# Designing a minibinder against a Tessaracoccus DUF4440 protein

Our target was the DUF4440 domain-containing protein from Tessaracoccus: MDKASGQDVVRLEKELLTSPTRANAARLELLFHPEFTEVGRSGRLWSRKQIIAGLLSEDEWPKVATEDWNVQELSHKVVMVTYQARQGLRVSRHVSIWIRGKAGLQLRYHHATIVPDVALSR

Our starting minibinder was: GLSLREYIYKYFDEEIMTEFAKFLGLKDAEEGRAAVDRMSDDELRDTFKAFKAEYDAKKNKDDRF

Computed backbone of the complex, before any changes:
Amino acid sequence: MDKASGQDVVRLEKELLTSPTRANAARLELLFHPEFTEVGRSGRLWSRKQIIAGLLSEDEWPKVATEDWNVQELSHKVVMVTYQARQGLRVSRHVSIWIRGKAGLQLRYHHATIVPDVALSR
Amino acid sequence: GLSLREYIYKYFDEEIMTEFAKFLGLKDAEEGRAAVDRMSDDELRDTFKAFKAEYDAKKNKDDRF
Repeated sequence: MDKASGQDVVRLEKELLTSPTRANAARLELLFHPEFTEVGRSGRLWSRKQIIAGLLSEDEWPKVATEDWNVQELSHKVVMVTYQARQGLRVSRHVSIWIRGKAGLQLRYHHATIVPDVALSR
Repeated sequence: GLSLREYIYKYFDEEIMTEFAKFLGLKDAEEGRAAVDRMSDDELRDTFKAFKAEYDAKKNKDDRF
């Protein structure tokens, strides 16, 4: 795996988790692949249009703590990244698929799954 | 893994503990912490489940990326 490519994907994913980028329409249009879709934490399917509109309409975005990053080059042009995120008491695991095209890396797919409260499993 | 008490003390900042206290009908985070200390393990588990369900419902709008 190309280490520079993996570092770029992690950096771009982290950038999307920051308020400046989430409020920047031009940057979002660049980073999101035209056919982007997402499955949210609840299992709801979101379109690219819905995601960008939602990000641009945010009032406040809490800091996200991330850990357990893993990057896998699935092919020459397809990179998968997975990680765990925490915002307050909500913990979720995420997978993103990034596609390398002529204009650079674009986010093609994102999937979030709520991590159950481990302390309650007993 | 962490016990529920350990989890609460690790991950409840002042804001979340204040919300938890108010959920219990108490006035502030100090009273919330005292309540966590007084509850049995079973009481705390049931209380946390109810609190977390409400907490999660308030955050439903944060479903997406």

All structures and binding effects described here were predicted by computation, and none was measured in an experiment.

## The binder's helices and tail

Let's begin with Y7E+F48L+Y55F+D62N, made in the starting binder, our first reference. Y7 had hydrogen-bonded to target R86, F48 had rested on target L120, and Y55 had bonded to the backbone of target L89. D62 had reached target R41 through its own backbone. The variant came out far behind in the prediction. It had no reliable placement on the target, so we couldn't tell which substitution mattered.

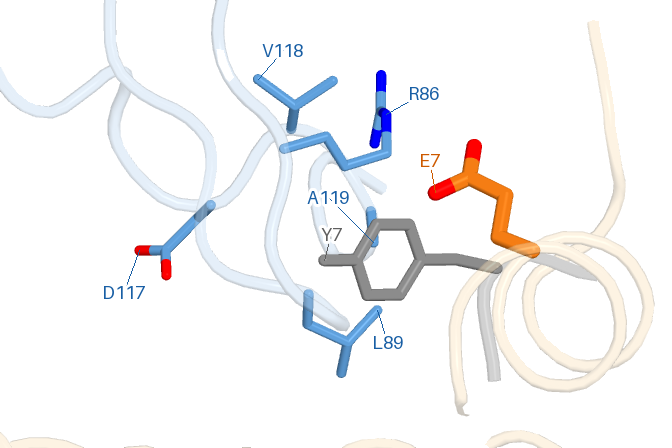
Y7E beside target R86, L89 and A119, with the old side chain gray, the new one orange and target residues blue. Dashes in these pictures mark polar contacts in a single prediction; only those that persist from model to model count as bonds in the text.

Next came K52R+F65W. Binder K52 had formed a salt bridge with target D117, while F65, at the tip of the tail, had filled a pocket lined by target L16, L17, F32, L107 and H110. This pair scored below the reference. The arginine kept the bridge, but the tryptophan traded target L17, F32 and L107 for E13 and L55. Perhaps its larger ring fitted the pocket less well.

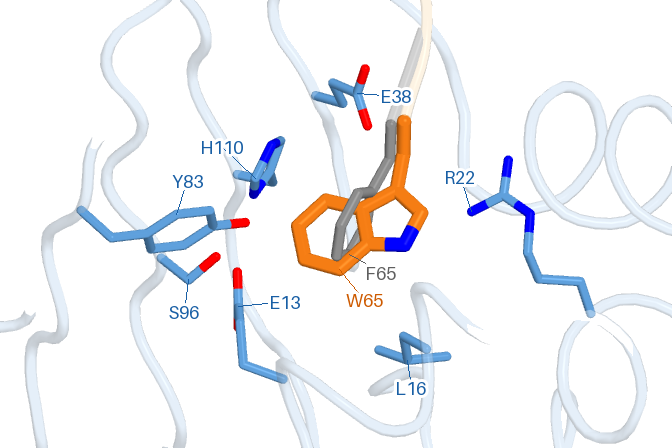
F65W among target E13, L16, R22, E38 and H110.

Now consider S3I+Y11F+F51L+Y55F. Binder S3 and F51 had only grazed target A119 and L89, respectively. Y11 had leaned on target R86, and Y55 on target L89 and R90. The predicted effect was strongly negative, and no dependable complex emerged. Both tyrosines had lost their hydroxyls, a possible cause that couldn't be separated from the other changes.

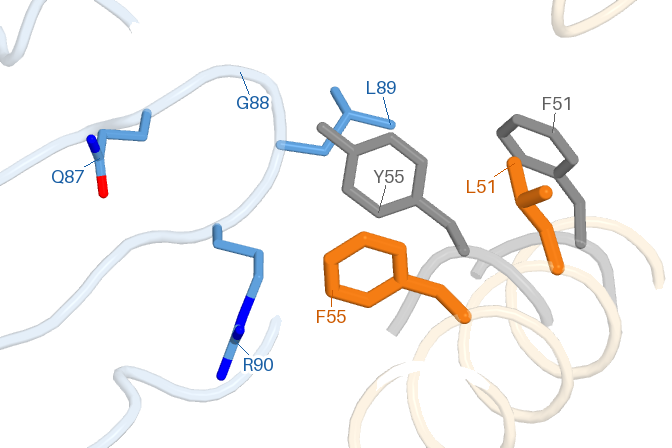
Y55F+F51L near target Q87, L89 and R90, with the variant overlaid on the reference pose.

D62A+F65Y changed the residue whose backbone met target R41, along with the ring in the pocket. It scored about level with the reference and wasn't kept. Alanine preserved the backbone bond, which needed no particular side chain. Tyrosine retained the pocket contacts and added a hydrogen bond to target E13, so the hydroxyl seemed to fit without offering a clear benefit.

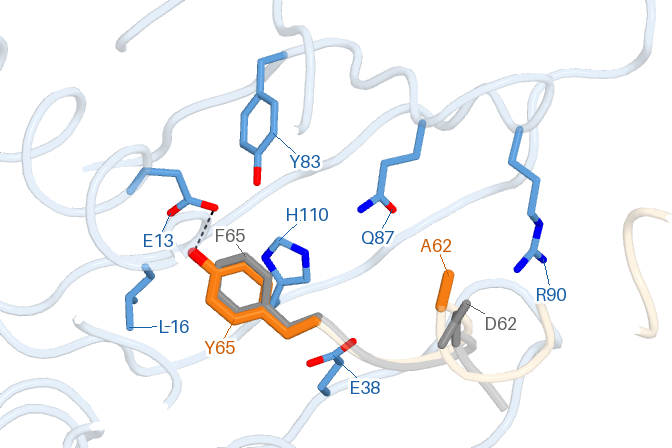
F65Y+D62A with target E13, L16, E38, R90 and H110.

What about I16L+Y55F? Binder I16 had lain against target G88 and L89, in the loop to which binder Y55 was bonded. The variant was predicted to bind far worse, and its position on the target was uncertain. Notice that all three variants with Y55F had fared this way. That implicated the bond from the tyrosine hydroxyl to the target backbone, although Y55F was never tested alone.

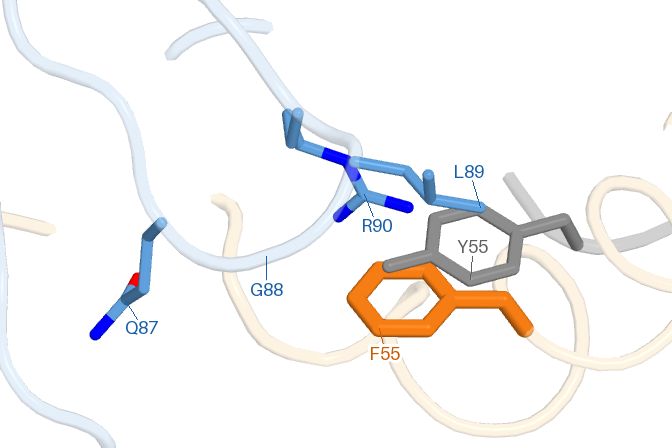
Y55F beside target Q87, G88, L89 and R90.

## The target's loops and C-terminal end

That brings us to S3T+R45Q+K59M+D62K. Binder S3 and R45 had brushed the target's C-terminal stretch, K59 had lain along target R90, and D62 had made its backbone bond to target R41. This variant came out ahead in the prediction and became the reference.

The new K62 bonded to the backbone of target E60 and lay against target W61 and P62. T3 met target S121 and R122, M59 kept the old contacts, and Q45 made no lasting ones. Replacing a negative charge with a positive one near the target's acidic D59 and E60 plausibly helped, but the four substitutions shared the credit.

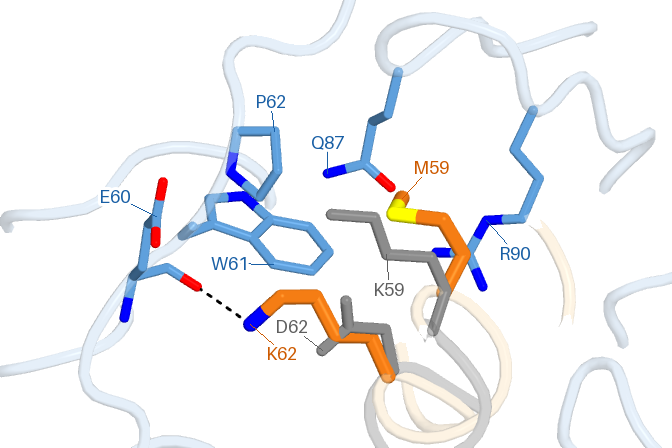
D62K+K59M near target E60, W61, P62 and R90.

Then came D63N+F65Q. Binder D63 had sat in a web of hydrogen bonds with target R41, S42 and W46, and F65 had occupied the pocket. The pair scored far below the reference, with no trustworthy bound arrangement. Removing the aspartate's charge could have weakened that web, and a polar glutamine was probably a poor match for the pocket's leucines.

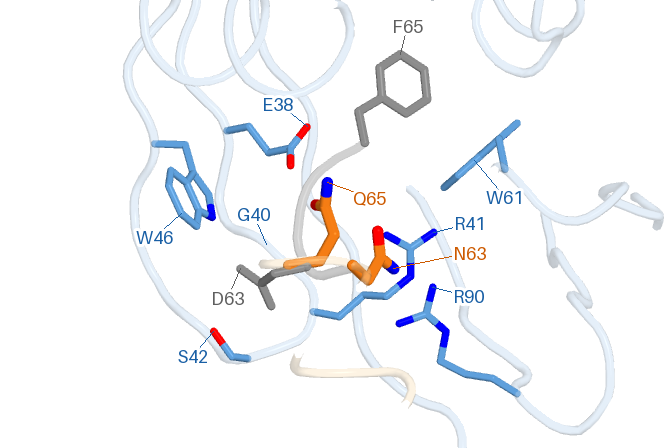
F65Q+D63N near target E38, R41, S42 and W46, with the variant overlaid on the reference pose.

G1M+T3S+M59Y+D63P altered both ends of the binder. G1 had skimmed target S121, T3 had touched target S121 and R122, M59 had rested on target R90, and D63 had held the target's R41 loop. In the prediction, it fell far behind. M1 and S3 made only glancing contact, and Y59 kept just a backbone bond. P63 touched only target W46. Proline has neither a backbone NH nor a carboxylate, which likely explained the lost bonds to the loop.

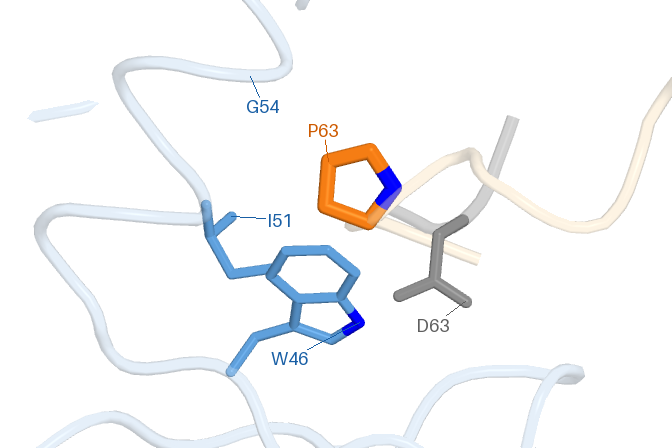
D63P near target W46, I51 and G54, with the old binder overlaid on the new pose.

Take Q45Y+K52R next. Binder Q45 had lacked a stable partner, while K52 had touched target L89 and paired with target D117. The predicted effect was positive, and both substitutions were carried forward. Y45 settled against target R122, and R52 kept the salt bridge while adding a hydrogen bond to the backbone of target L89. Either could have helped, since aromatic rings pair well with arginine, and arginine offers more hydrogen-bond donors than lysine. This also made F65W the likelier culprit in the earlier K52R variant.

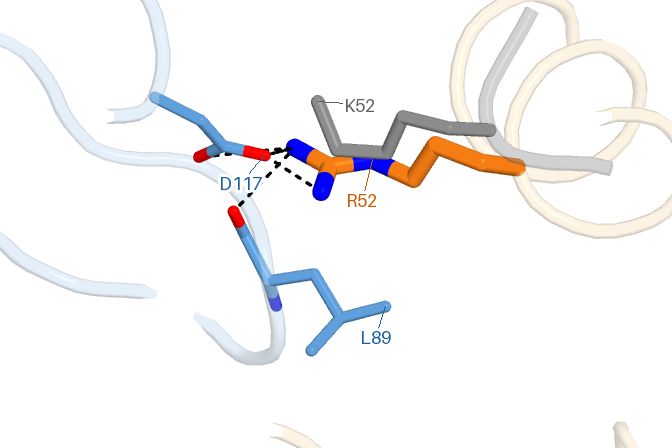
K52R beside target L89 and D117.

## Around the target's R41, W46 and R122

In this reference, binder D42 formed a salt bridge with target R122, and D63 still held the target's R41 loop. D42L+D63P replaced both acids and was predicted to bind far worse. Leucine found no steady partner, and proline lay against target W46 and I51 without the hydrogen bonds. Losing polar attachments at two separate sites was the likely cost.

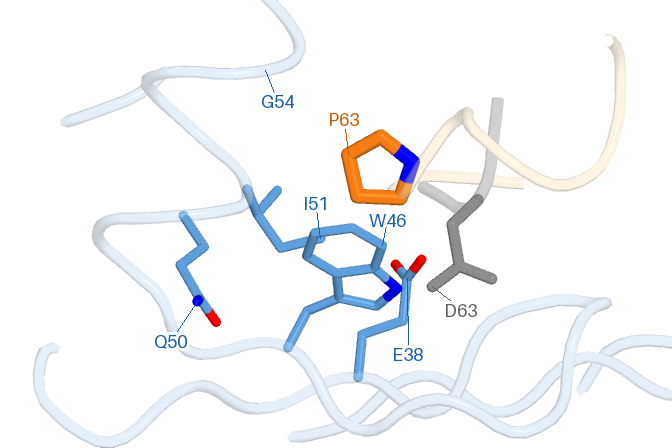
D63P with target E38, W46 and I51, the old binder superimposed on the new pose.

D41E+D42Q+R52K+D63P covered similar ground. Binder D41 had grazed target R122, D42 had paired with it, R52 had engaged target L89 and D117, and D63 had bonded to the target's R41 loop. This one scored below the reference. The binder shifted, the bridge to target R122 disappeared, and P63 touched only target W46 and G54. Binder Y45 gained contacts with target L120, possibly explaining why the drop was smaller than with the other proline variants.

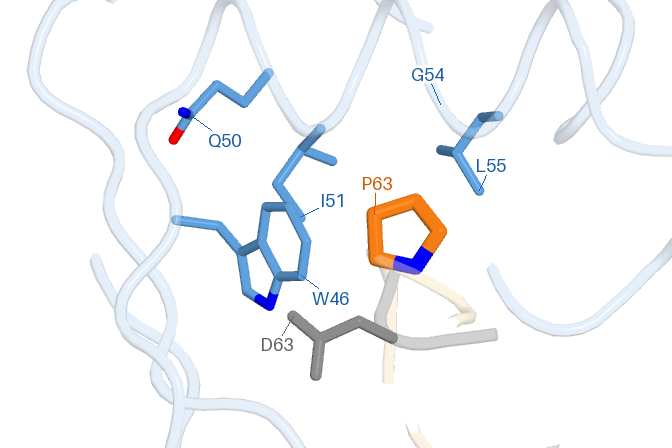
D63P near target W46, G54 and L55, the old binder superimposed on the new pose.

With D63L+F65R, a hydrophobic residue replaced the aspartate at the target's R41 loop, and a charged one replaced the ring in the pocket. The predicted effect was strongly negative. L63 made no hydrogen bonds. R65 left the pocket's hydrophobic lining and paired with target E38, but also sat near the positive target R22 and R41. Each site had apparently been offered unsuitable chemistry.

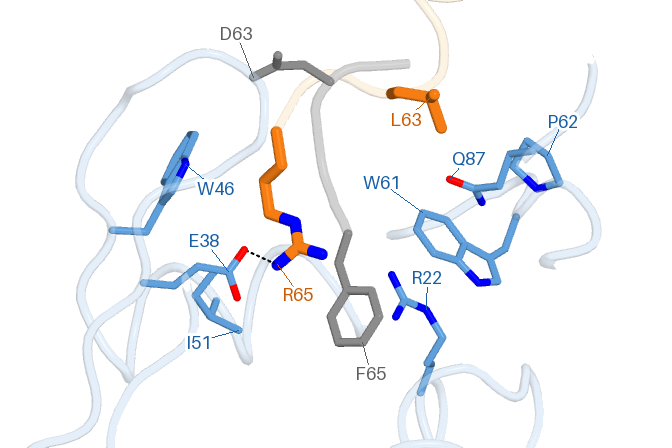
F65R+D63L with target R22, E38, W46 and W61, the old binder overlaid on the new pose.

Now look at L4M+D63R. Binder L4 had shared a backbone hydrogen bond with target S121, and D63 had bonded to target R41, S42 and W46. The variant came out far behind in the prediction. M4 kept its backbone bond and added contact with target L120, whereas R63 merely leaned on target W46. A long, positive side chain probably couldn't stand in for a short acid beside target R41.

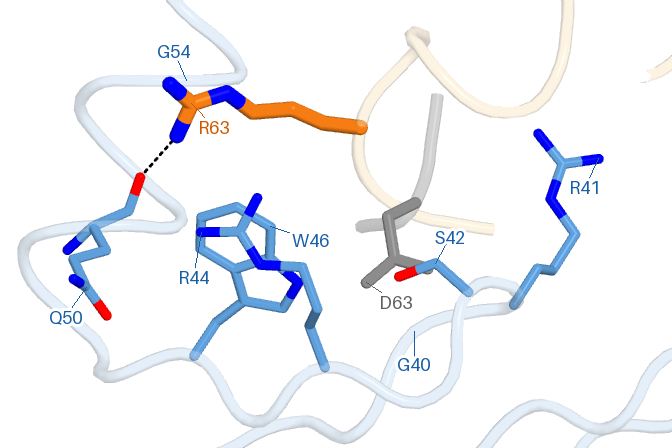
D63R beside target G40, R41, S42, R44 and W46.

## The target's pocket and outlying contacts

Y45K+F65A removed two aromatic rings, one from against target R122 and one from the pocket. It was predicted to bind worse. K45 had no persistent contact. A65 kept the backbone bonds to target R22 and E38 but, of the pocket lining, reached only target H110. An underfilled pocket and the lost tyrosine contact could each have contributed.

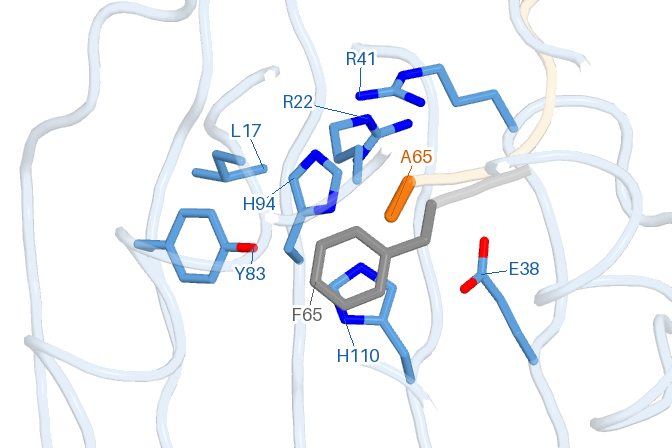
F65A among target L17, R22, E38 and H110.

In L2F+D63A, the outgoing leucine had made a backbone bond with target S121, and the aspartate had held the target's R41 loop. The result scored far below the reference. F2 added contacts with target V118 and A119, but A63 had no stable contact at all. Even a small replacement had lost the network, suggesting that the aspartate's chemistry mattered as well as its size.

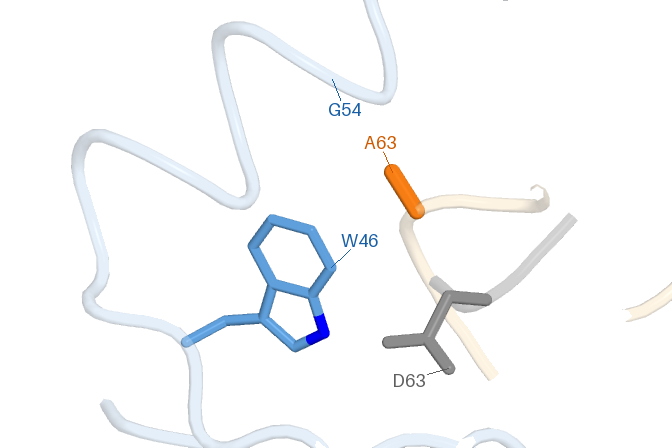
D63A near target W46 and G54, with the old binder overlaid on the new pose.

How about R52K+F65M? Binder R52 had engaged target L89 and D117, and F65 had filled the pocket. The prediction was essentially unchanged, so the reference stayed. Lysine kept the salt bridge but lost the bond to the target's backbone. Methionine reached target L16, F32, L107 and H110, suggesting that a flexible hydrophobic chain could do much of the ring's job.

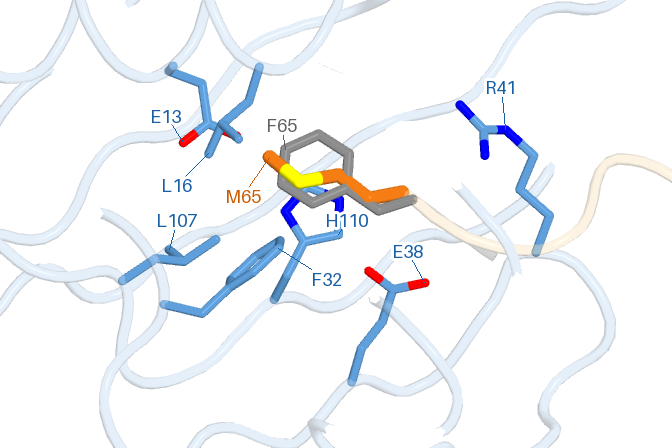
F65M among target L16, F32, L107 and H110.

R52K+M59Y paired that same substitution near target D117 with a change to the methionine lying along target R90. This variant was predicted to bind far worse. Yet K52 kept the salt bridge and Y59 kept the contacts with target R90, so the local contacts didn't explain so large a drop. Since R52K had just been tolerated with another partner, suspicion fell on M59Y or the combination.

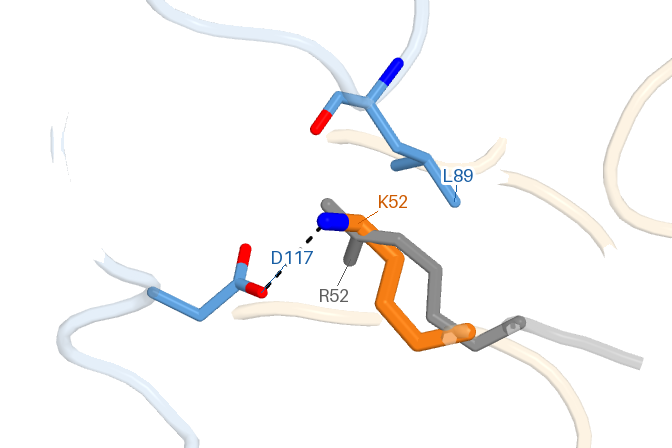
R52K next to target L89 and D117.

Now take L2M+R64I. Binder L2 had bonded to the backbone of target S121, and R64 had lain across target W46 and I51. The variant scored above the reference and replaced it. M2 kept its bond and added contact with target L120. I64 preserved a backbone bond to target R41 and extended its contacts to target G54 and L55. Isoleucine plausibly suited this nonpolar patch better than a charged residue, though either substitution could have supplied the gain.

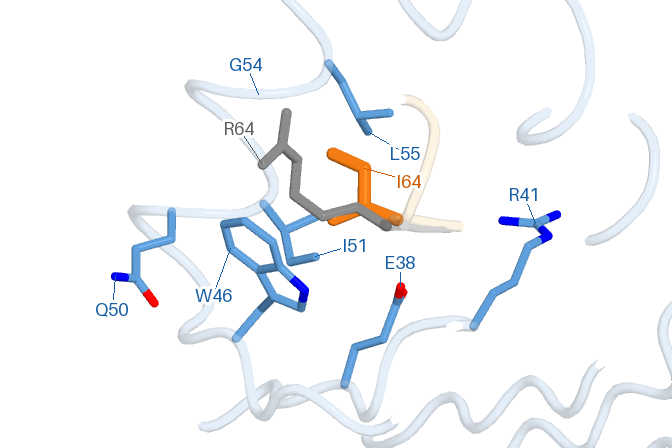
R64I with target R41, W46, I51, G54 and L55.

## The interface as a whole

That variant was the best overall, and it was predicted to bind far better than the start. Relative to the starting binder, it carried L2M+S3T+R45Y+K52R+K59M+D62K+R64I.

Its sequence was: GMTLREYIYKYFDEEIMTEFAKFLGLKDAEEGRAAVDRMSDDELYDTFKAFRAEYDAKMNKKDIF

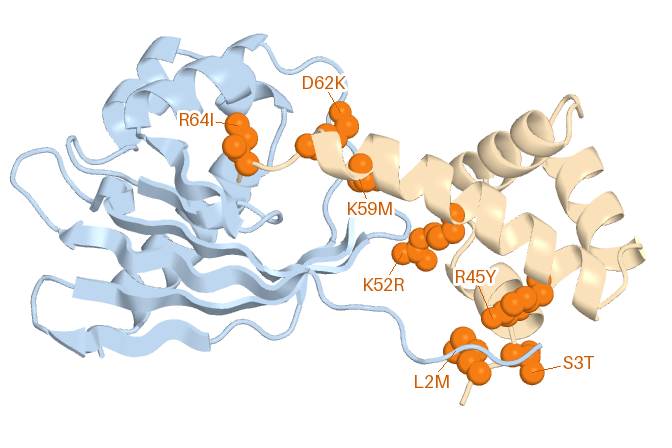
The final complex, with the target pale blue, the binder pale orange and side chains that differ from the start as orange spheres.

So what did this target want from a binder? In the binder's tail, the predictions favored aspartate at 63, bonded to target R41, S42 and W46. They favored a sizeable hydrophobic side chain at 65 for the pocket: phenylalanine, with tyrosine or methionine apparently tolerated. Lysine at 62, near target E60, and isoleucine at 64, on the nonpolar patch, each belonged to a favored combination.

Along the adjoining binder helix, they favored tyrosine at 55 for the backbone of target L89, a positive residue at 52 for target D117, and methionine at 59 beside target R90. Binder D42 and Y45 met target R122, while the backbone at binder positions 2 and 4 paired with target S121.

The predictions argued most consistently against replacing binder D63 or removing the hydroxyl of binder Y55. They also disfavored variants with tyrosine at 59, or with a tiny, strongly polar or oversized residue at 65. Because every variant combined substitutions, each of these preferences remained an inference.